Our starting point was a 76-residue minibinder set against a YhcH/YjgK/YiaL family protein from Enterococcus. Every structure and outcome here was computed, and none came from an assay.

The target sequence: MEETQFEAHRNFVDLQIVLEGEEYIAWNKIGDLTEAIPYNAERDVQKFTGKDAHKMKMSEGMAYICFPWDGHKAVFHVDQPLRFKKAVIKLALN

The starting binder: SYKISFRVIDEDGDEEEEEISEGDYGAEMKSYAKKQSKVLKKALKDGDYDNLYVPLNPEWKDVLKKFLKIFEEIAQ

Predicted complex (target, then binder):
Amino acid sequence: MEETQFEAHRNFVDLQIVLEGEEYIAWNKIGDLTEAIPYNAERDVQKFTGKDAHKMKMSEGMAYICFPWDGHKAVFHVDQPLRFKKAVIKLALN
Amino acid sequence: SYKISFRVIDEDGDEEEEEISEGDYGAEMKSYAKKQSKVLKKALKDGDYDNLYVPLNPEWKDVLKKFLKIFEEIAQ
Repeated sequence: MEETQFEAHRNFVDLQIVLEGEEYIAWNKIGDLTEAIPYNAERDVQKFTGKDAHKMKMSEGMAYICFPWDGHKAVFHVDQPLRFKKAVIKLALN
Repeated sequence: SYKISFRVIDEDGDEEEEEISEGDYGAEMKSYAKKQSKVLKKALKDGDYDNLYVPLNPEWKDVLKKFLKIFEEIAQ
């Protein structure tokens, strides 16, 4: 049984844009989550478990931004359409 | 500086991610970037973020302006 986990990134701000299909995104501030996998500097990712503080349906043309303190977790999309495509733009923090 | 990737889930549920070299954009990505730049520009002008979800952060507007510039570059 695979566990669904939140993730966060320290070196980039992510803009994620749904291009085809839809998905649900769960969010919580990482300060309110529990670390599950320690920060991996090569992948720039840390993983967490915890409650969904907010859940949003993202459909075609919608976008969201994840700052380093935004724990986000993609929940599986609906079956229609079968294909899902998302663009991720990572903006490096100075 | 920025990086762009596509994340695609196909009909079998398999996920694939492809990182795109800067300046090596296909016609479909340029079309999407042109559309998204219009959406972002309108949101910034009107304060209407129904097509954008921005987490609680006081600096989000400055970040959105940077992403708008990136989309405009991609669309050219």

The binder's first strand paired, backbone to backbone, with the target from Phe84 to Ala92. A binder loop made similar hydrogen bonds to target Ala63 and Ile65. The binder's first helix touched target Leu19, and its second covered a hydrophobic patch around target Leu15, Ile65 and Ile89.

## Variant 1: Phe6Glu and Asp50Leu

Binder Phe6 lay against target Leu19 and Lys85, while binder Asp50 grazed target Met62. Basically, Phe6Glu with Asp50Leu moved predicted binding nowhere, so the starting design remained the current lead. Glu6 only brushed the target, Leu50 found no lasting partner, and the binder's loop lost its hold on target Ala63.

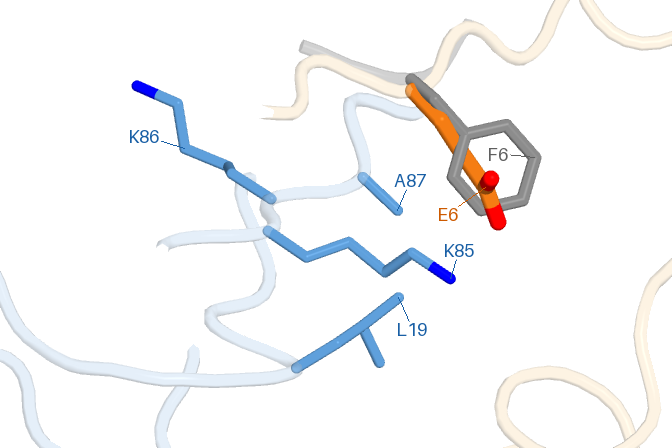
Phe6Glu near target Leu19 and Lys85, with the old side chain gray, the new one orange and target residues blue. Here and below, any dashes link polar atoms that lie close in one sampled model; only those that persist from model to model count as bonds in the text.

## Variant 2: Ile70Ser

Binder Ile70, in the second helix, rested on target Ile89. Introduced into the current lead, Ile70Ser produced a loss in predicted binding. The complex could not be placed reliably, but a small polar serine probably covered this greasy spot poorly.

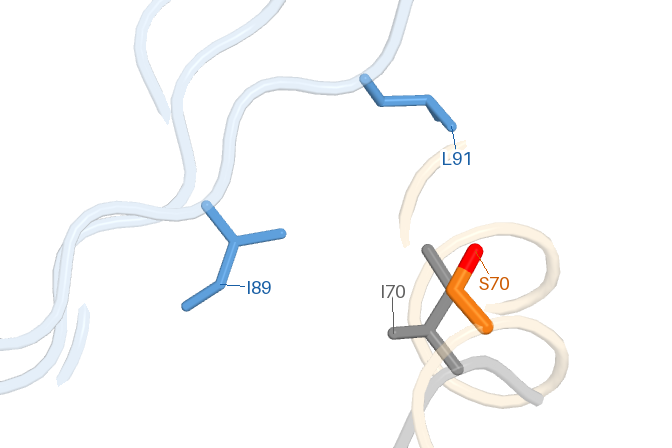
Ile70Ser near target Ile89 and Leu91.

## Variant 3: Phe67Tyr

Binder Phe67 nestled among target Val13, Leu15, Ile65, Ile89 and Leu91. With Phe67Tyr swapped in, the design was expected to bind much like the current lead, which stayed. Tyrosine hydrogen-bonded to the backbone of target Val13, Leu15 and Ile89 but lost packing against Val13 and Ile65, perhaps an even trade.

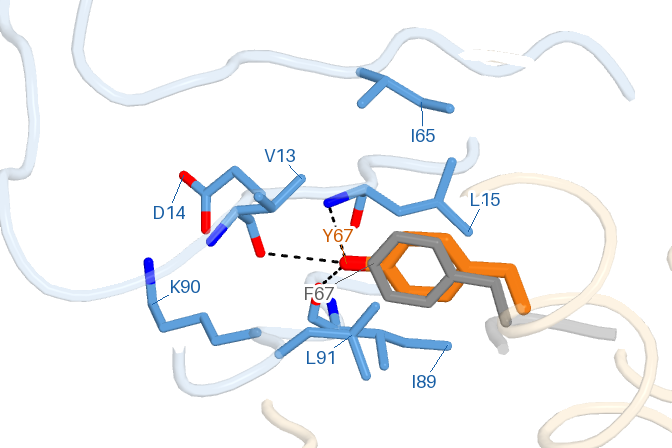
Phe67Tyr among target Val13, Leu15, Ile65, Ile89 and Leu91.

## Variant 4: Gln36Thr and Tyr53Val

Binder Gln36 skimmed target Ile17 and Gly61, and binder Tyr53 lay across target Met56, Met58 and Tyr64. Basically, Gln36Thr with Tyr53Val left modelled binding where it was, and neither was kept. Thr36 settled against target Ile17, while Val53 retained tyrosine's partners and backbone bonds, suggesting the ring was dispensable here.

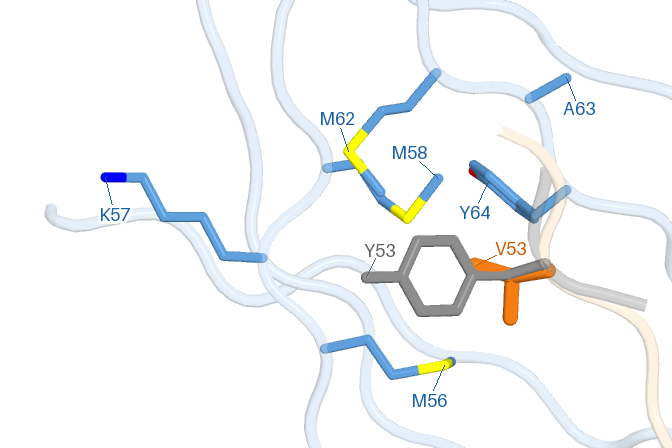
Tyr53Val beside target Met56, Met58 and Tyr64.

## Variant 5: Glu28Met and Leu64Ala

Binder Glu28 hardly reached target Lys85, and binder Leu64 leaned on target Ile65. In the current lead, Glu28Met with Leu64Ala produced a loss in computed binding. No trustworthy arrangement emerged. Removing a charge near lysine or shrinking a hydrophobic contact could each have been responsible.

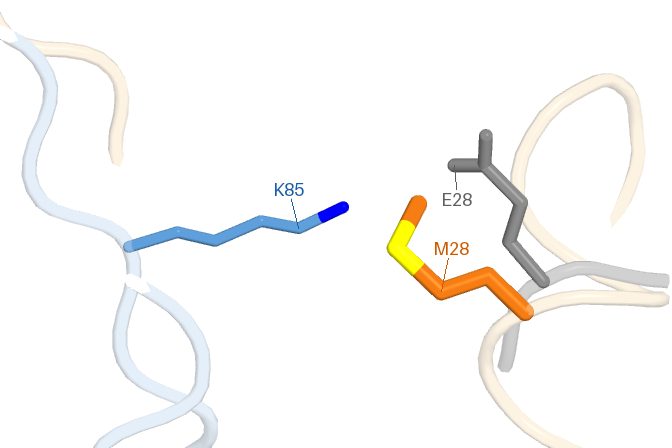
Glu28Met near target Lys85, overlaid on the earlier design's pose.

## Variant 6: Ser1Asp and Asp10Pro

Binder Ser1 made a backbone hydrogen bond with target Ala92, and binder Asp10 just brushed target Leu82. Swapping in Ser1Asp and Asp10Pro gave predicted binding much like that of the current lead, which stood. Asp1 kept the bond and Pro10 made no persistent contact, so these side chains probably mattered little.

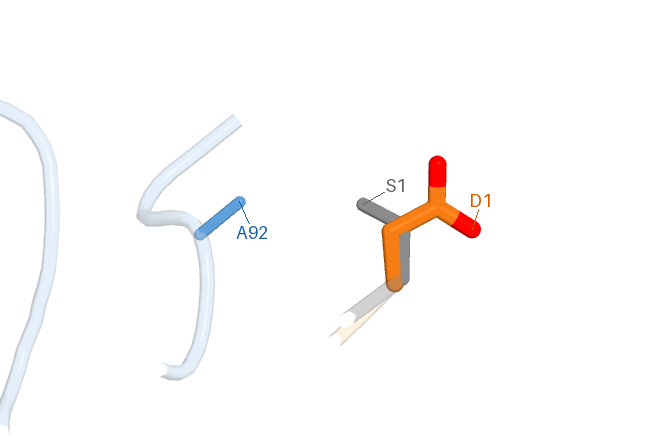
Ser1Asp beside target Ala92.

## Variant 7: Phe6Glu and Gln36Thr

Binder Phe6 still touched target Leu19 and Lys85, and binder Gln36 skimmed target Ile17 and Gly61. Basically, Phe6Glu with Gln36Thr pushed predicted binding upward, and this became the current lead. Glu6 now formed a salt bridge with target Lys85, and Thr36 met target Ile17. Charge pairing and closer packing plausibly helped, though each mutation had earlier appeared in a neutral pair, so neither earned sole credit.

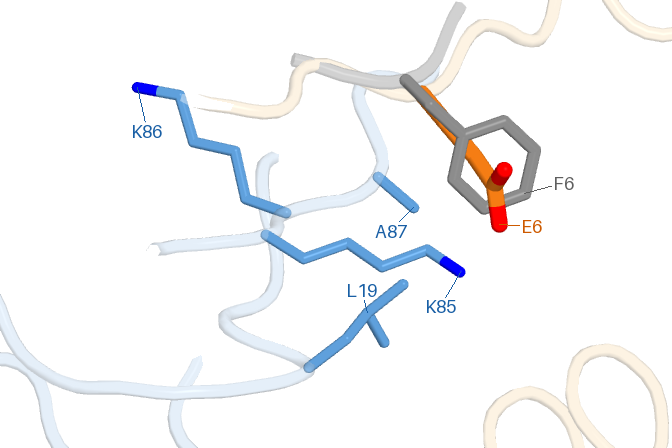
Phe6Glu beside target Lys85 and Leu19.

## Variant 8: Val8Ile and Phe67Tyr

Binder Val8 rested against target Lys85, and binder Phe67 filled its hydrophobic patch. Added to the current lead, Val8Ile with Phe67Tyr produced a loss in modelled binding. Ile8 kept its contact, and Tyr67 again traded packing for hydrogen bonds. Tyrosine alone had been neutral, so the bulkier Ile8 or the changed background may have mattered; the contacts did not settle it.

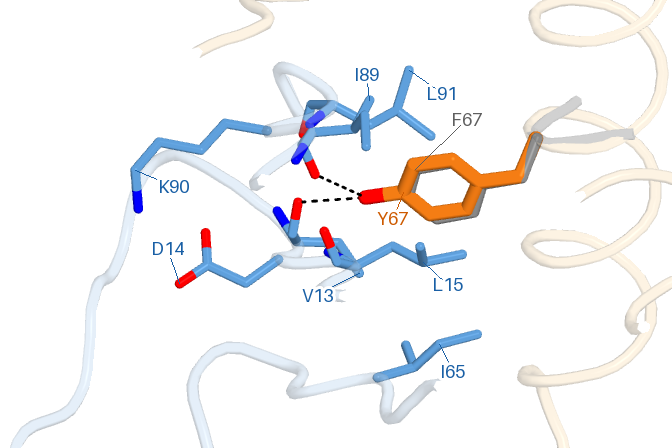
Phe67Tyr among target Val13, Leu15, Ile65 and Ile89.

## Variant 9: Ile4Val and Ser5Leu

Binder Ile4 touched target Ile89, and binder Ser5 paired with the backbone of target Val88. With Ile4Val and Ser5Leu swapped in, the design ended up a stronger predicted binder and became the current lead. Val4 made only light contact, while Leu5 kept the backbone bond and reached target Lys90. Leucine may have suited lysine's long hydrocarbon stem, though it was never tried alone.

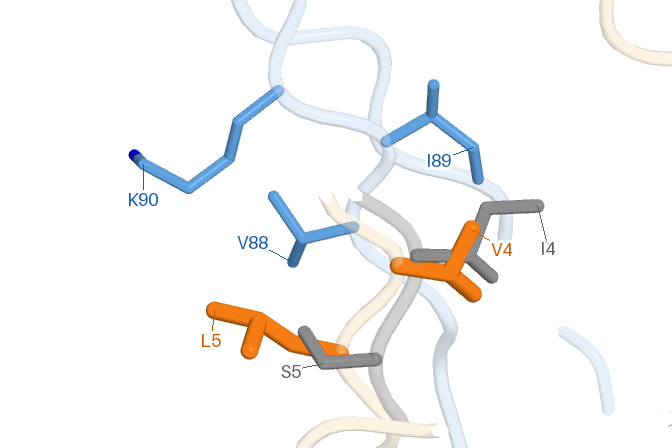
Ser5Leu and Ile4Val along target Val88, Ile89 and Lys90.

## Variant 10: Tyr32Asn and Trp60Leu

Binder Tyr32 touched target Leu19 and hydrogen-bonded to its backbone, while binder Trp60 scarcely met target Phe67. Basically, Tyr32Asn with Trp60Leu pushed computed binding upward, giving a new current lead. Asn32 lost the hydrogen bond but stayed against target Leu19, Leu60 nestled against target Phe67, and binder Lys35 gained a salt bridge to target Glu60. The smaller side chains perhaps allowed a better fit, although Thr36 left target Ile17.

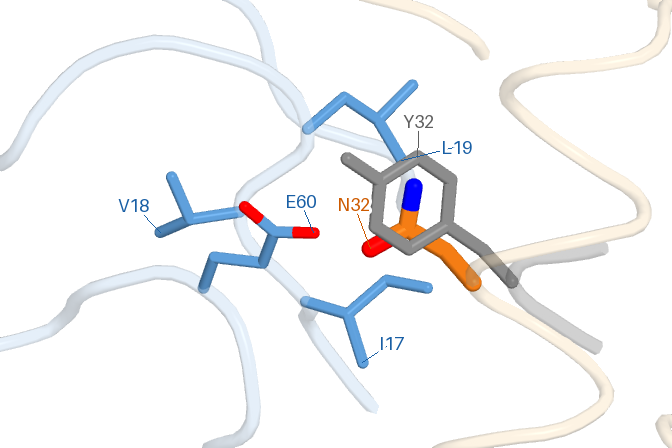
Tyr32Asn near target Leu19 and Glu60.

## Variant 11: Phe71Leu

Binder Phe71 covered target Leu15 and Ile89. Introduced into the current lead, Phe71Leu produced no net change in predicted binding and was not kept. Leucine touched the same residues, suggesting that hydrophobic bulk sufficed without a ring.

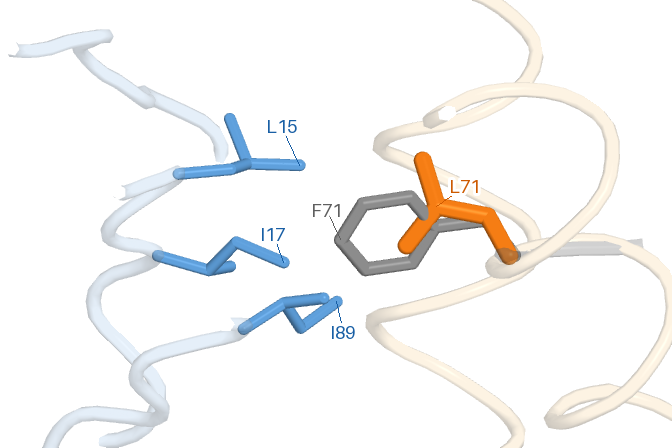
Phe71Leu against target Leu15 and Ile89.

## Variant 12: Tyr53Phe and Phe67Leu

Binder Tyr53 now touched target Met56, Met58, Met62 and Tyr64 and hydrogen-bonded to the backbone of target Lys57. Binder Phe67 still occupied its patch. Swapping in Tyr53Phe and Phe67Leu gave a much weaker predicted binder. Phe53 lost target Lys57, Met58 and Met62, while Leu67 lost target Val13 and Leu91. Since valine had been tolerated at 53, an underfilled patch at 67 seemed plausible, but neither mutation was isolated.

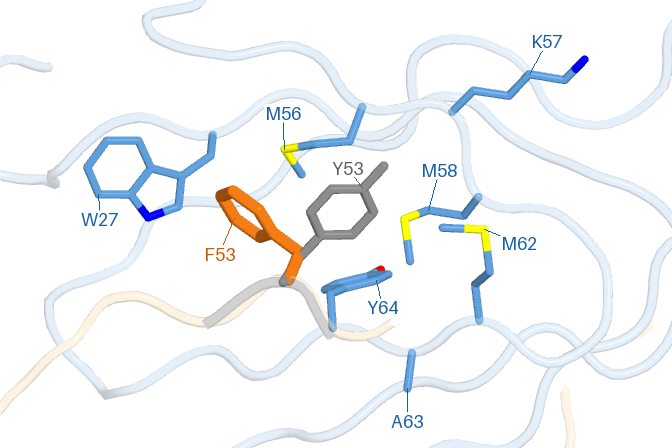
Tyr53Phe near target Met56, Lys57, Met58, Met62 and Tyr64.

## Variant 13: Asp50Leu

Binder Asp50 still only grazed target Met62. Basically, Asp50Leu pushed predicted binding sharply downward. No dependable pose came out, and so faint a contact could not explain the loss. The mutation had been tolerated alongside Phe6Glu in the starting design, so its cost apparently depended on context.

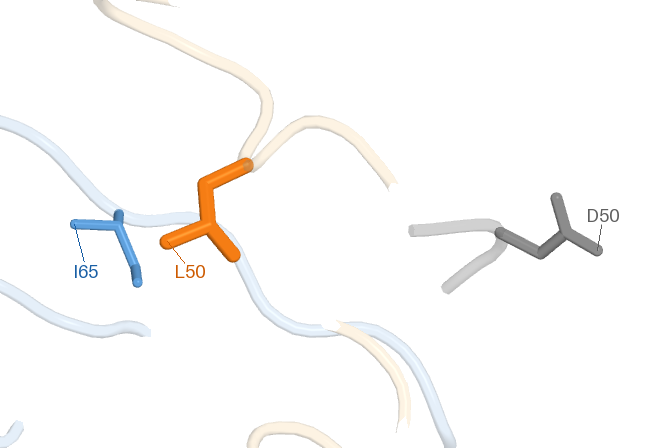
Asp50Leu near target Ile65, overlaid on the earlier design's pose.

## Variant 14: Glu28Tyr and Leu52Gln

Binder Glu28 now lay against target Leu19 and Glu20 and formed a salt bridge with target Lys85. Binder Leu52 touched target Ala63 and Ile65. In the current lead, Glu28Tyr with Leu52Gln produced a large loss in modelled binding. The binder's position became uncertain. Losing the charge pair, putting a polar amide on a hydrophobic surface, or both might have been to blame.

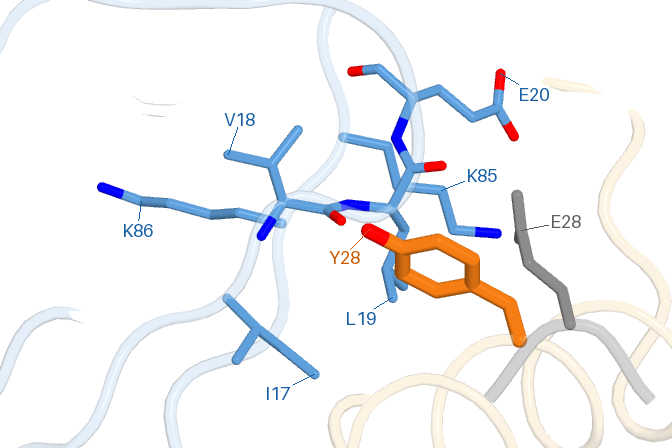
Glu28Tyr near target Leu19, Glu20 and Lys85, overlaid on the earlier design's pose.

## Variant 15: Glu6Asp and Leu60Glu

Binder Glu6 held its salt bridge with target Lys85, and binder Leu60 sat against target Phe67. With Glu6Asp and Leu60Glu swapped in, the design ended up a far weaker binder by prediction. Its placement was unreliable. Aspartate may have been too short for the lysine, or glutamate unwelcome against an aromatic ring.

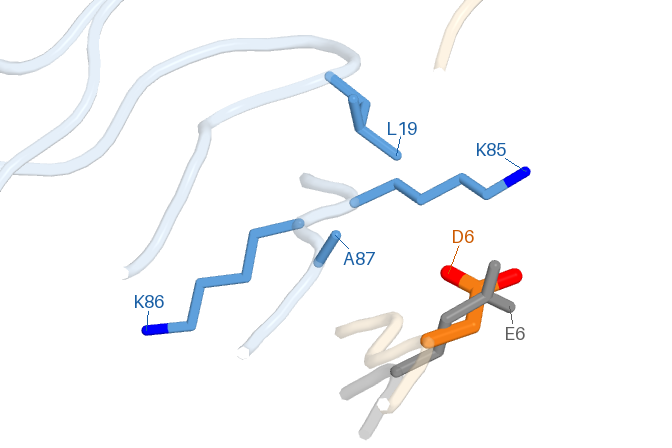
Glu6Asp near target Lys85 and Leu19.

## Variant 16: Pro55Asn

Binder Pro55 touched target Phe67 and Asp70. Basically, Pro55Asn pushed predicted binding upward, and it became the current lead. Asn55 lay against target Trp27 and hydrogen-bonded to target Asp70. Unlike proline, asparagine can donate hydrogen bonds, which likely suited this acidic neighbor.

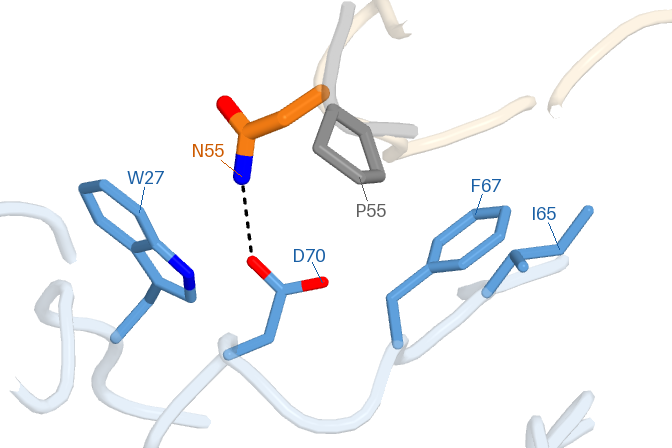
Pro55Asn beside target Trp27 and Asp70.

## What the predictions favored

That variant was the best overall, predicted to bind far better than the start, with a confidently modelled interface. It carried Ile4Val, Ser5Leu, Phe6Glu, Tyr32Asn, Gln36Thr, Pro55Asn and Trp60Leu.

The final binder: SYKVLERVIDEDGDEEEEEISEGDYGAEMKSNAKKTSKVLKKALKDGDYDNLYVNLNPELKDVLKKFLKIFEEIAQ

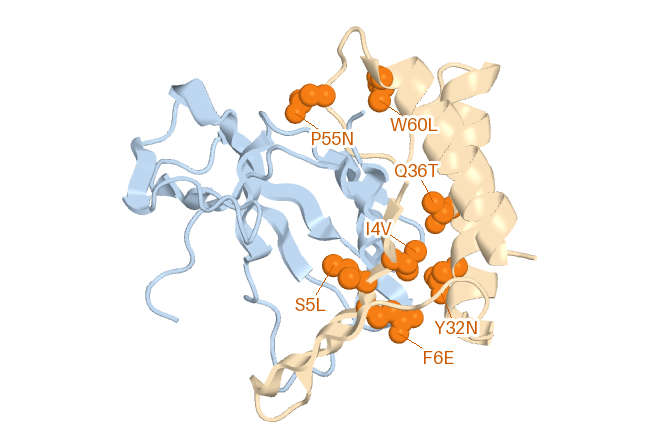
The final complex, with the target pale blue, the binder pale orange and the mutated side chains as orange spheres.

The predictions favored a binder that kept its backbone pairing with target Phe84 to Ala92 and with target Ala63 and Ile65. Over the hydrophobic patch around target Leu15, Ile65 and Ile89, they favored an aromatic ring at binder position 67 and hydrophobic side chains at 52, 64, 70 and 71. Tyrosine remained at binder 53, against the target's methionines, though valine had been tolerated earlier.

Around that core, the preferred design placed glutamates at binder 6 and 28 toward target Lys85, leucines at 5 and 60 against target Lys90 and Phe67, and a hydrogen-bond donor at 55 for target Asp70. Most of these preferences rested on paired mutations, with only Asn55 improving the prediction alone.

The predictions argued against serine at binder 70 and, in the later design, leucine at 50. More tentatively, they discouraged shrinking 64 or 67, making 52 or 60 polar, and shortening or removing the acids facing target Lys85.